Researcher: Which surface does this nanobody cover on its target, the CSN8/PSMD8/EIF3K domain-containing protein from Lasiosphaeria ovina? Both chains are numbered sequentially, with no antibody scheme.

Target: MSLNAGRCSFEIKVVTLLGPSNLRCWEASLYCSLEAMRLEEYIEDMVGEPADDHAKEQWRSDRAFVKAVIYQSLSQPVQEKLAAYGWNPRTEKDPYVLFVLIKRVAPLITQQAAWSSIA

Starting binder: QVQLVESGGGLVQAGGSLRLSCAASGRTESIPDVGWFRQAPGKERDIVAAIFWKSGKTYYADSVKGRFTISRDNAKNTVYLQMNSLKPEDTAVYYCNALARRRGTRYDYDSWGQGTQVTVSS

Modelled complex:
Amino acid sequence: MSLNAGRCSFEIKVVTLLGPSNLRCWEASLYCSLEAMRLEEYIEDMVGEPADDHAKEQWRSDRAFVKAVIYQSLSQPVQEKLAAYGWNPRTEKDPYVLFVLIKRVAPLITQQAAWSSIA
Amino acid sequence: QVQLVESGGGLVQAGGSLRLSCAASGRTESIPDVGWFRQAPGKERDIVAAIFWKSGKTYYADSVKGRFTISRDNAKNTVYLQMNSLKPEDTAVYYCNALARRRGTRYDYDSWGQGTQVTVSS
């Protein structure tokens, strides 16, 4: 993290999703990171393949990037829960599908991981 | 806020089948991306299956894959869960709900209906 006087500069990062305890913080950090790159539409709805051949390559690249950003922000328990539903990074290319499934599986992670540091 | 309402539960013998239905309580909203969930006595609520309306893609928990089928009837604006080869461990209250909060929709995915009881006797 770096700060400068009079103007903040910051590294935009997606916090690691642990489970229900930080789901809202994770979603906000993900949205802000994607909005800064003008890619937030990929977690608002499915973005269909464009008709223009030139745009298709950008669309493929953007989808893969957003999916990677989302997936790399997940703790192992969340990743394992997604796999239990048959979500597979090699076959599911749509980052919106990944985002929506995360929103539903993260609340199902036991609170024990979120509570383990309370002592 | 528009709620999704479950129906179709009942008592069935092991090996039997049931079809659950999920329909909007209000008159105007199209059915969103929908998940089926279940909660057995003394256990936490688990997601069972999901369907995405744009793509039609479906996802299933490993424990029900091959036995349960989620589908959507756009004309009736209803989502179904066809449950075949039922086992006693499928006994639970089943709920349907929106998969995610989306802008411009009135579905409250944070609240749960009463659900529909499925009981599978051995």

Modeller: It covers a largely helical patch, where target Tyr85, Val97, Val100 and Leu101 offer hydrophobic surface and Asp45, Glu92 and Arg104 add charge. Every structure and binding effect here comes from computation rather than measurement. Each mutant is compared with its parent, the best design so far.

Researcher: True or false: D33P+N97V costs the binder some of its binding.

Modeller: True, the predicted loss is large. Binder Asp33 in CDR1 only grazes target Tyr96, and Asn97 in CDR3 grazes target Arg104. The mutant has no reliable pose, and such light contacts don't explain why. Proline may distort the loop.

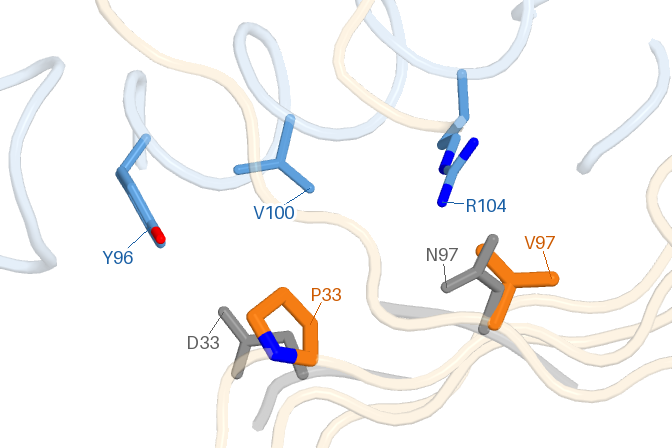
D33P+N97V overlaid on the parent's pose near target Tyr96, Val100 and Arg104, with old side chains gray, new ones orange and target residues blue. Each close-up shows one of several predicted models, with close polar atoms joined by dashes; only those that persist from model to model count as bonds in the text.

Researcher: Consider A50K+F52Y+R103K+Y109W. Does it raise, lower or preserve binding?

Modeller: It lowers predicted binding sharply, leaving no dependable pose. In the parent's CDR2, Phe52 rests on target Met46, Val97, Val100 and Leu101, while Ala50 brushes Leu101. A hydroxyl and a charge may be unwelcome on this hydrophobic patch. The two replaced CDR3 residues have little or no contact.

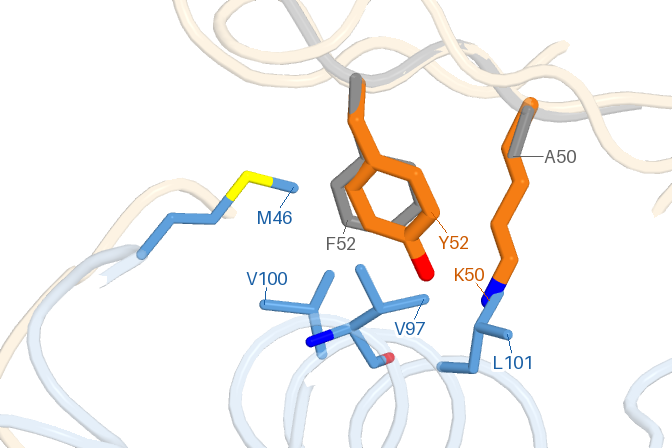
F52Y and A50K overlaid on the parent's pose beside target Met46, Val97, Val100 and Leu101.

Researcher: What happens to affinity with P32S+L99F+A100S?

Modeller: Predicted affinity rises greatly, and this becomes the parent. In CDR1, Ser32 hydrogen-bonds to target Tyr96, where proline had no steady contact. In CDR3, Phe99 keeps leucine's packing against target Val100 and Arg104 and reaches Lys103, though Ser100 gives up alanine's contact with Val100. The pose shifts, and binder Asp33 pairs with target Arg104. The new hydrogen bond and broader ring plausibly both help.

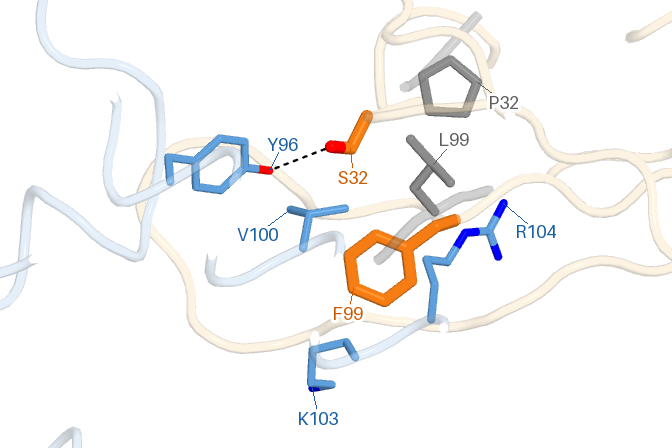
L99F and P32S with target Tyr96, Val100, Lys103 and Arg104.

Researcher: Should I prioritize S32Q+A50R+T105R?

Modeller: No, predicted binding falls steeply. Binder Gln32 keeps the bond to target Tyr96, and position 105 stays clear of the target. But where Ala50 lightly touched target Tyr85, arginine presses against target Arg104, and binder Asp33 loses its salt bridge there. Repulsion between the arginines is a likely contributor.

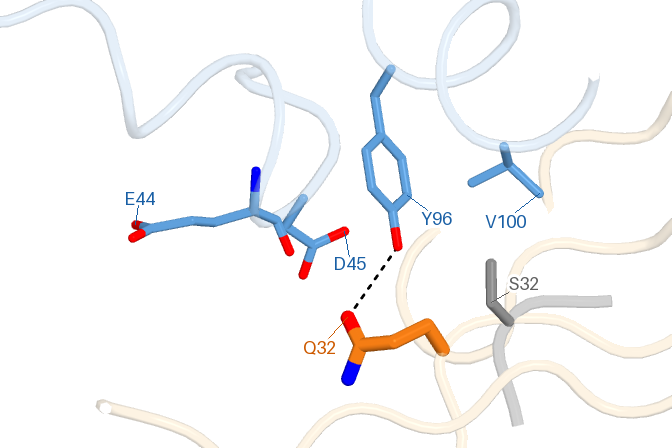
S32Q near target Glu44, Asp45, Tyr96 and Val100.

Researcher: Tell me whether D33Y+G35D+Y59W+F99Y improves affinity.

Modeller: No, modelled affinity drops. Binder Tyr33 hydrogen-bonds to target Arg104 and the Val100 backbone, while Asp35 takes over the salt bridge to Arg104. Tyr99 trades phenylalanine's packing for a hydrogen bond to target Lys103. In CDR2, Trp59 loses tyrosine's contacts with target Gly86 and Val97 and its bond to Glu92. The new polar contacts apparently cannot repay those losses.

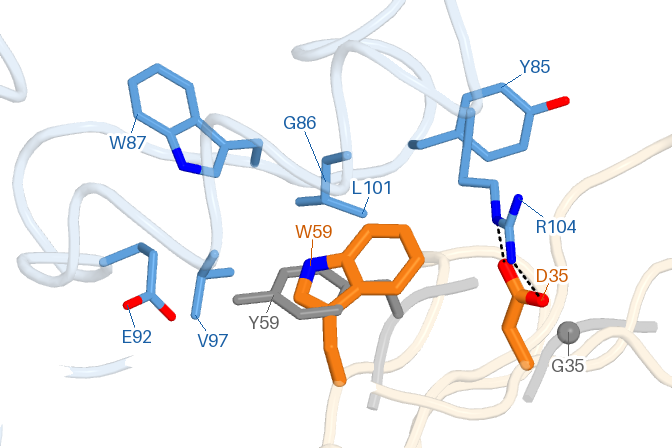
Y59W and G35D among target Tyr85, Glu92, Val97, Leu101 and Arg104.

Researcher: True or false: D33P+Y59D+T105P weakens binding.

Modeller: True, heavily so in the prediction, with no trustworthy pose. Proline cannot reproduce binder Asp33's salt bridge to target Arg104. Aspartate at 59 removes a ring lying across target Tyr85, Val97 and Leu101, and could repel Glu92. Binder Thr105 has no steady contact to lose.

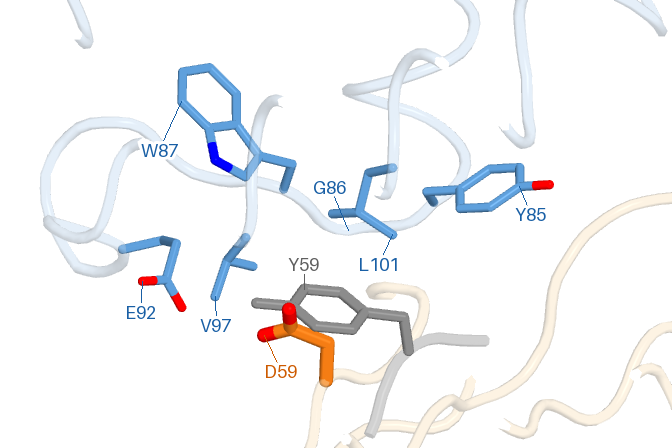
Y59D with target Tyr85, Glu92, Val97 and Leu101.

Researcher: Consider D33L+T105G. Does binding go up, go down or hold?

Modeller: It goes up in the model, and both replacements are carried forward. Binder Leu33 gives up the salt bridge but packs against target Val100 as well as Arg104, whose long stem can accommodate a hydrocarbon neighbour. Gly105 now skims target Glu44, and binder Arg101 settles against target Phe99. Better packing and a more flexible CDR3 could each contribute.

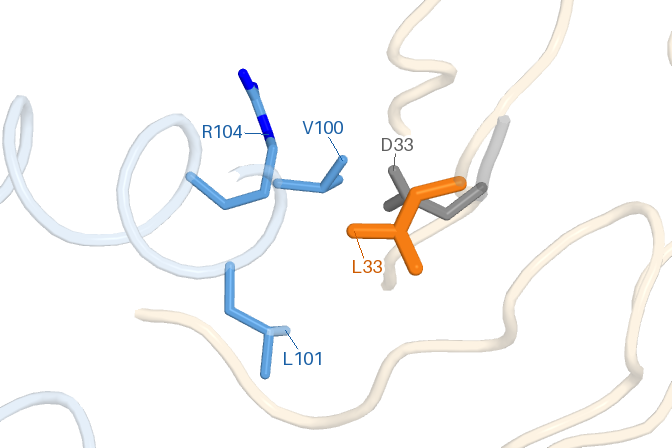
D33L beside target Val100, Leu101 and Arg104.

Researcher: What happens to affinity when F52R+K54R+G104F+G105L is introduced?

Modeller: Predicted affinity plunges, and no pose is convincing. Binder Arg52 would bring charge to target Val97, Val100 and Leu101, where phenylalanine sits. Arg54 could in principle keep lysine's pairing with target Asp45. Enlarging both CDR3 glycines, which skim target Glu44, may also strain that loop.

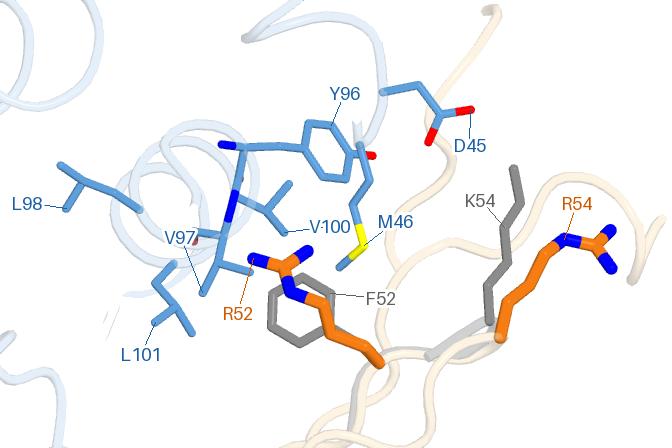
F52R and K54R overlaid on the parent's pose near target Asp45, Val97, Val100 and Leu101.

Researcher: Is R101E+G104A worth prioritizing?

Modeller: No, it is expected to bind less well. Binder Arg101 hydrogen-bonds to the backbone of target Ile43 and Glu44 and lies against Tyr96 and Phe99. Glutamate keeps the Phe99 contact and pairs with target Lys103, but cannot donate those bonds and sits near the like-charged Glu27. Binder Ser32 also loses its bond to target Tyr96. Ala104's new packing against target Tyr31 and Ile43 seems insufficient compensation.

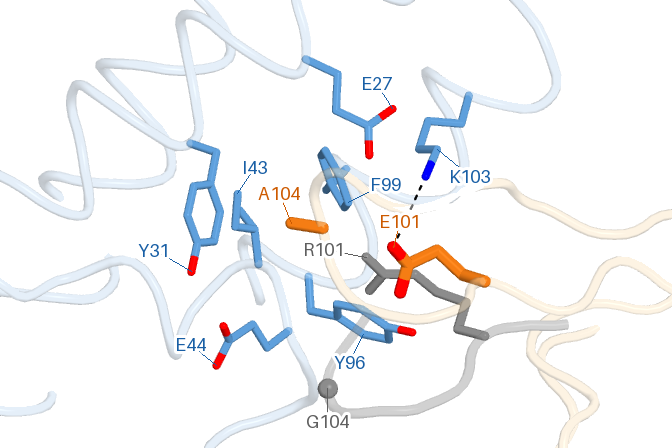
R101E and G104A with target Glu27, Tyr31, Ile43, Glu44, Phe99 and Lys103.

Researcher: Does S32G+R101I+D108G+D110N improve affinity?

Modeller: No, computed affinity drops a long way, and the pose is unresolved. The replacements remove the groups through which binder Ser32 bonds to target Tyr96 and Arg101 bonds to the target backbone. They also remove the CDR3 charges pairing Asp108 with target Lys103 and Asp110 with target Arg104. The losses may well add up.

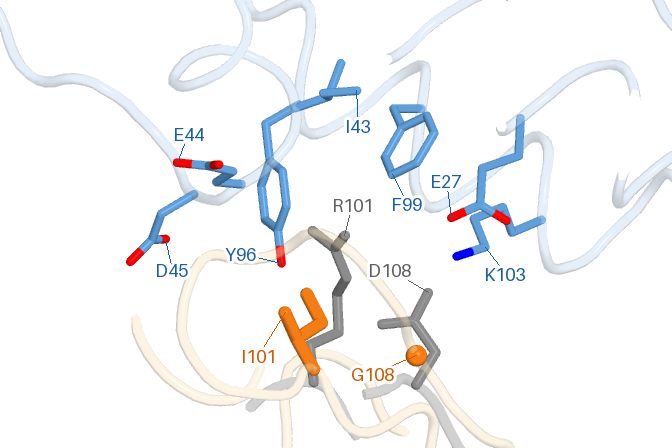
R101I and D108G near target Glu27, Ile43, Glu44, Tyr96, Phe99 and Lys103.

Researcher: True or false: K57R+F99N gives up some binding.

Modeller: True, a great deal of it by prediction. Arg57 in CDR2 preserves lysine's salt bridge to target Glu92. Small, polar Asn99, however, keeps none of phenylalanine's packing against target Val100, Lys103 and Arg104, making it the likelier cause. Binder Ser32 also lets go of target Tyr96.

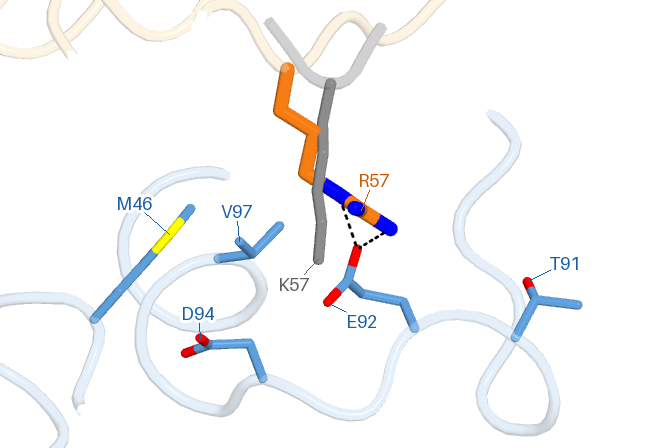
K57R near target Met46, Glu92, Asp94 and Val97.

Researcher: Consider L33F+K54R+D108N. Is binding raised, lowered or preserved?

Modeller: Much lowered, the model suggests. Binder Phe33 still meets target Val100 and Arg104, and Arg54 still pairs with target Asp45. Neutral Asn108 loses the salt bridge to target Lys103, while binder Arg101 leaves target Ile43, Tyr96 and Phe99. The damage seems to lie in CDR3, although any of the replacements might trigger it.

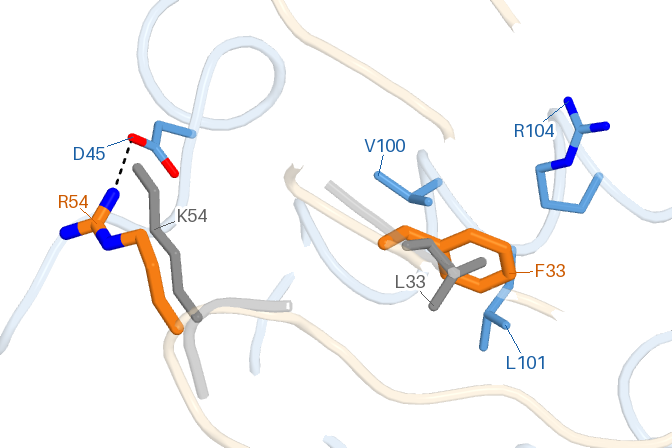
L33F and K54R with target Asp45, Val100, Leu101 and Arg104.

Researcher: What does A50V+F52L do to affinity?

Modeller: Predicted affinity falls. Binder Ala50 packs against target Tyr85 and has a backbone hydrogen bond to it, whereas valine merely brushes Leu101. Binder Leu52 keeps target Val97 but loses Val100 and Leu101. Both replacements are hydrophobic, so shape appears to matter here too.

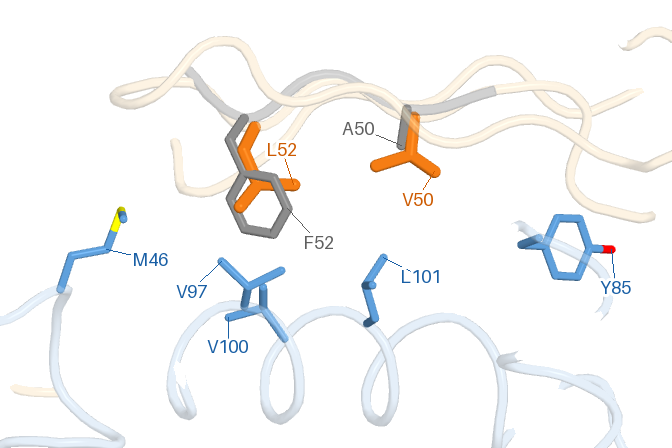
F52L and A50V among target Met46, Tyr85, Val97, Val100 and Leu101.

Researcher: Should L33I+K57R+R101K+D110E be a priority?

Modeller: No, modelled binding is far weaker. Binder Ile33 and Arg57 keep the parent's contacts. Lys101 pairs with target Asp45, abandoning arginine's backbone bonds and its packing against target Tyr96 and Phe99. Glu110 loses the bridge to target Arg104. Conserving charge is apparently not enough.

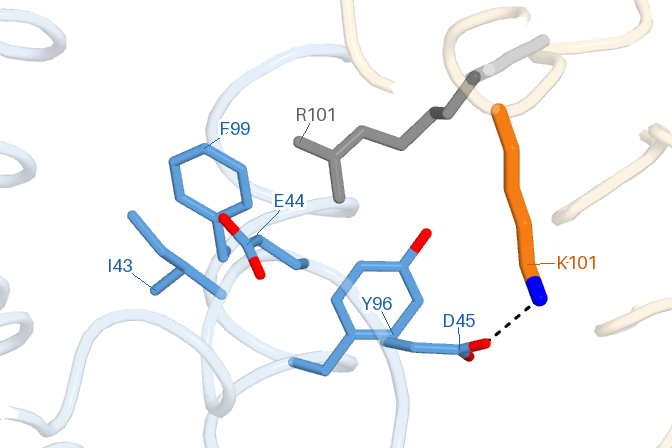
R101K with target Ile43, Glu44, Asp45, Tyr96 and Phe99.

Researcher: Tell me whether A50Y+K54N+G104Y+D110E strengthens binding.

Modeller: No, it is predicted to weaken it greatly. Binder Tyr50 stays against target Tyr85 and reaches Leu101, and here Glu110 retains the bridge to target Arg104. But Asn54 loses target Asp45, Tyr104 finds no steady partner, and framework Asp46 trades its pairing with target Lys81 for a hydrogen bond to Tyr85. The lost salt bridges may account for some of the drop.

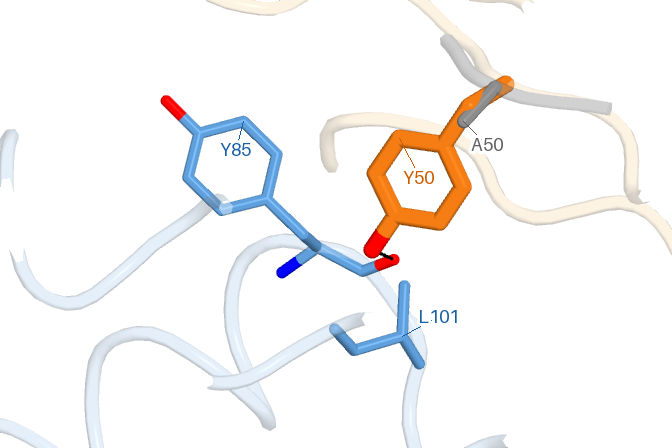
A50Y beside target Tyr85 and Leu101.

Researcher: True or false: F99W+R101Y+G105N+D110A costs binding.

Modeller: True, the computed cost is large, and no credible pose emerges. Binder Ala110 cannot pair with target Arg104, and tryptophan may be too bulky for Phe99's seat on target Val100, Lys103 and Arg104. Replacing binder Arg101 and Gly105 also alters the part of CDR3 beside target Glu44.

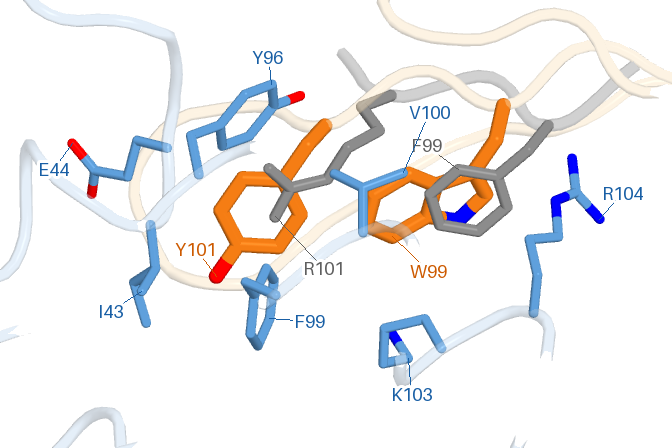
R101Y and F99W near target Ile43, Glu44, Val100, Lys103 and Arg104.

Researcher: Consider S32N+Y59F+R101Y+G104A. Which way does binding move?

Modeller: Down, according to the prediction. Binder Asn32 keeps the bond to target Tyr96, and Ala104 meets target Tyr31. Binder Tyr101 mimics much of arginine's role but misses the target Glu44 backbone. Phe59, lacking a hydroxyl, loses the bond to target Glu92, along with packing against Tyr85 and Trp87. Those missing bonds plausibly matter.

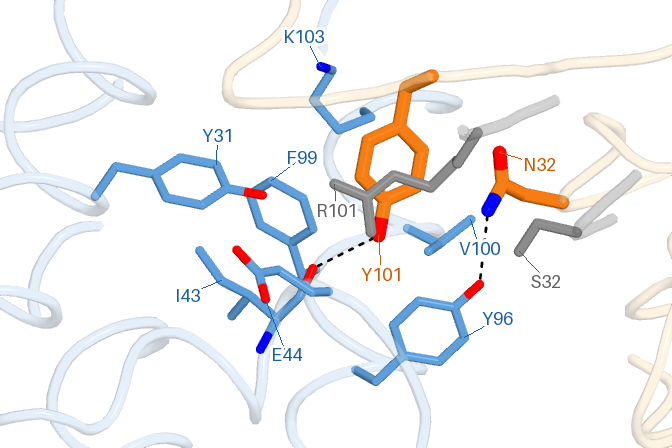
R101Y and S32N with target Ile43, Glu44, Tyr96, Phe99 and Val100.

Researcher: What happens to affinity with T28L+S30R+G56D+R106G?

Modeller: Predicted affinity rises, and these replacements are kept. None of the original residues has steady target contact. Afterwards only Arg30 in CDR1 reaches the target, grazing Glu44 and Asp45. Its positive charge may suit that acidic edge, but the contacts don't really explain the gain.

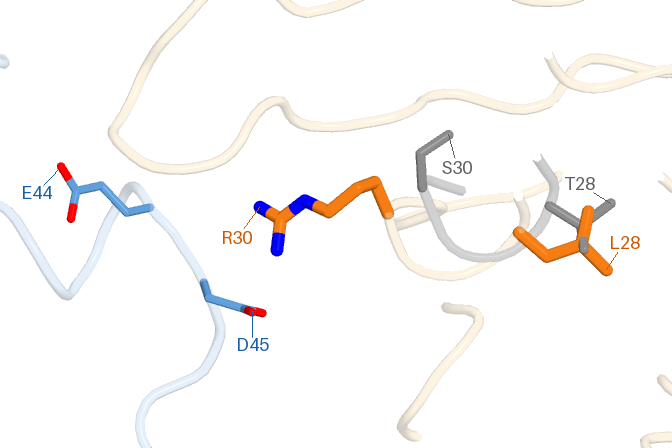
S30R and T28L with target Glu44 and Asp45.

Researcher: Which design comes out best overall?

Modeller: That last mutant, which combines P32S+L99F+A100S, D33L+T105G and T28L+S30R+G56D+R106G. It is predicted to bind far better than the starting design, with a confidently modelled interface.

Final binder: QVQLVESGGGLVQAGGSLRLSCAASGRLERISLVGWFRQAPGKERDIVAAIFWKSDKTYYADSVKGRFTISRDNAKNTVYLQMNSLKPEDTAVYYCNAFSRRRGGGYDYDSWGQGTQVTVSS

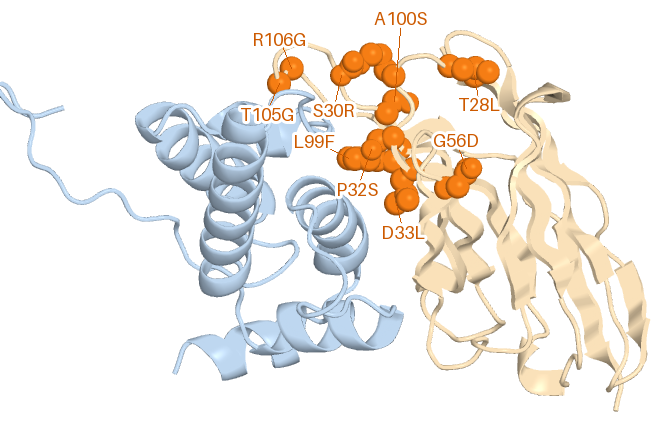
The whole final complex, with the target pale blue, the binder pale orange and side chains that differ from the start as orange spheres.

Researcher: So what does this target want from a binder?

Modeller: The predictions favor a hydrophobic centre with well-placed polar partners around it. Binder Leu33, Phe52, Tyr59 and Phe99 cover target Val97, Val100, Leu101 and the stems of Lys103 and Arg104, while framework Ile47 rests on target Tyr85 and Leu108. Binder Ser32 hydrogen-bonds to target Tyr96, Tyr59 to Glu92, and Arg101 to the Ile43 backbone. Binder Lys54 and Lys57 answer the target's acidic Asp45 and Glu92, while binder Asp46, Asp108 and Asp110 answer its basic Lys81, Lys103 and Arg104.

Every mutant changes several positions, so individual preferences remain inferences. With that caution, the predictions argue against proline at binder position 33, anything larger than alanine at 50, replacing Phe52, Tyr59, Phe99 or Arg101 even with similar residues, and neutralizing the charges that ring the interface.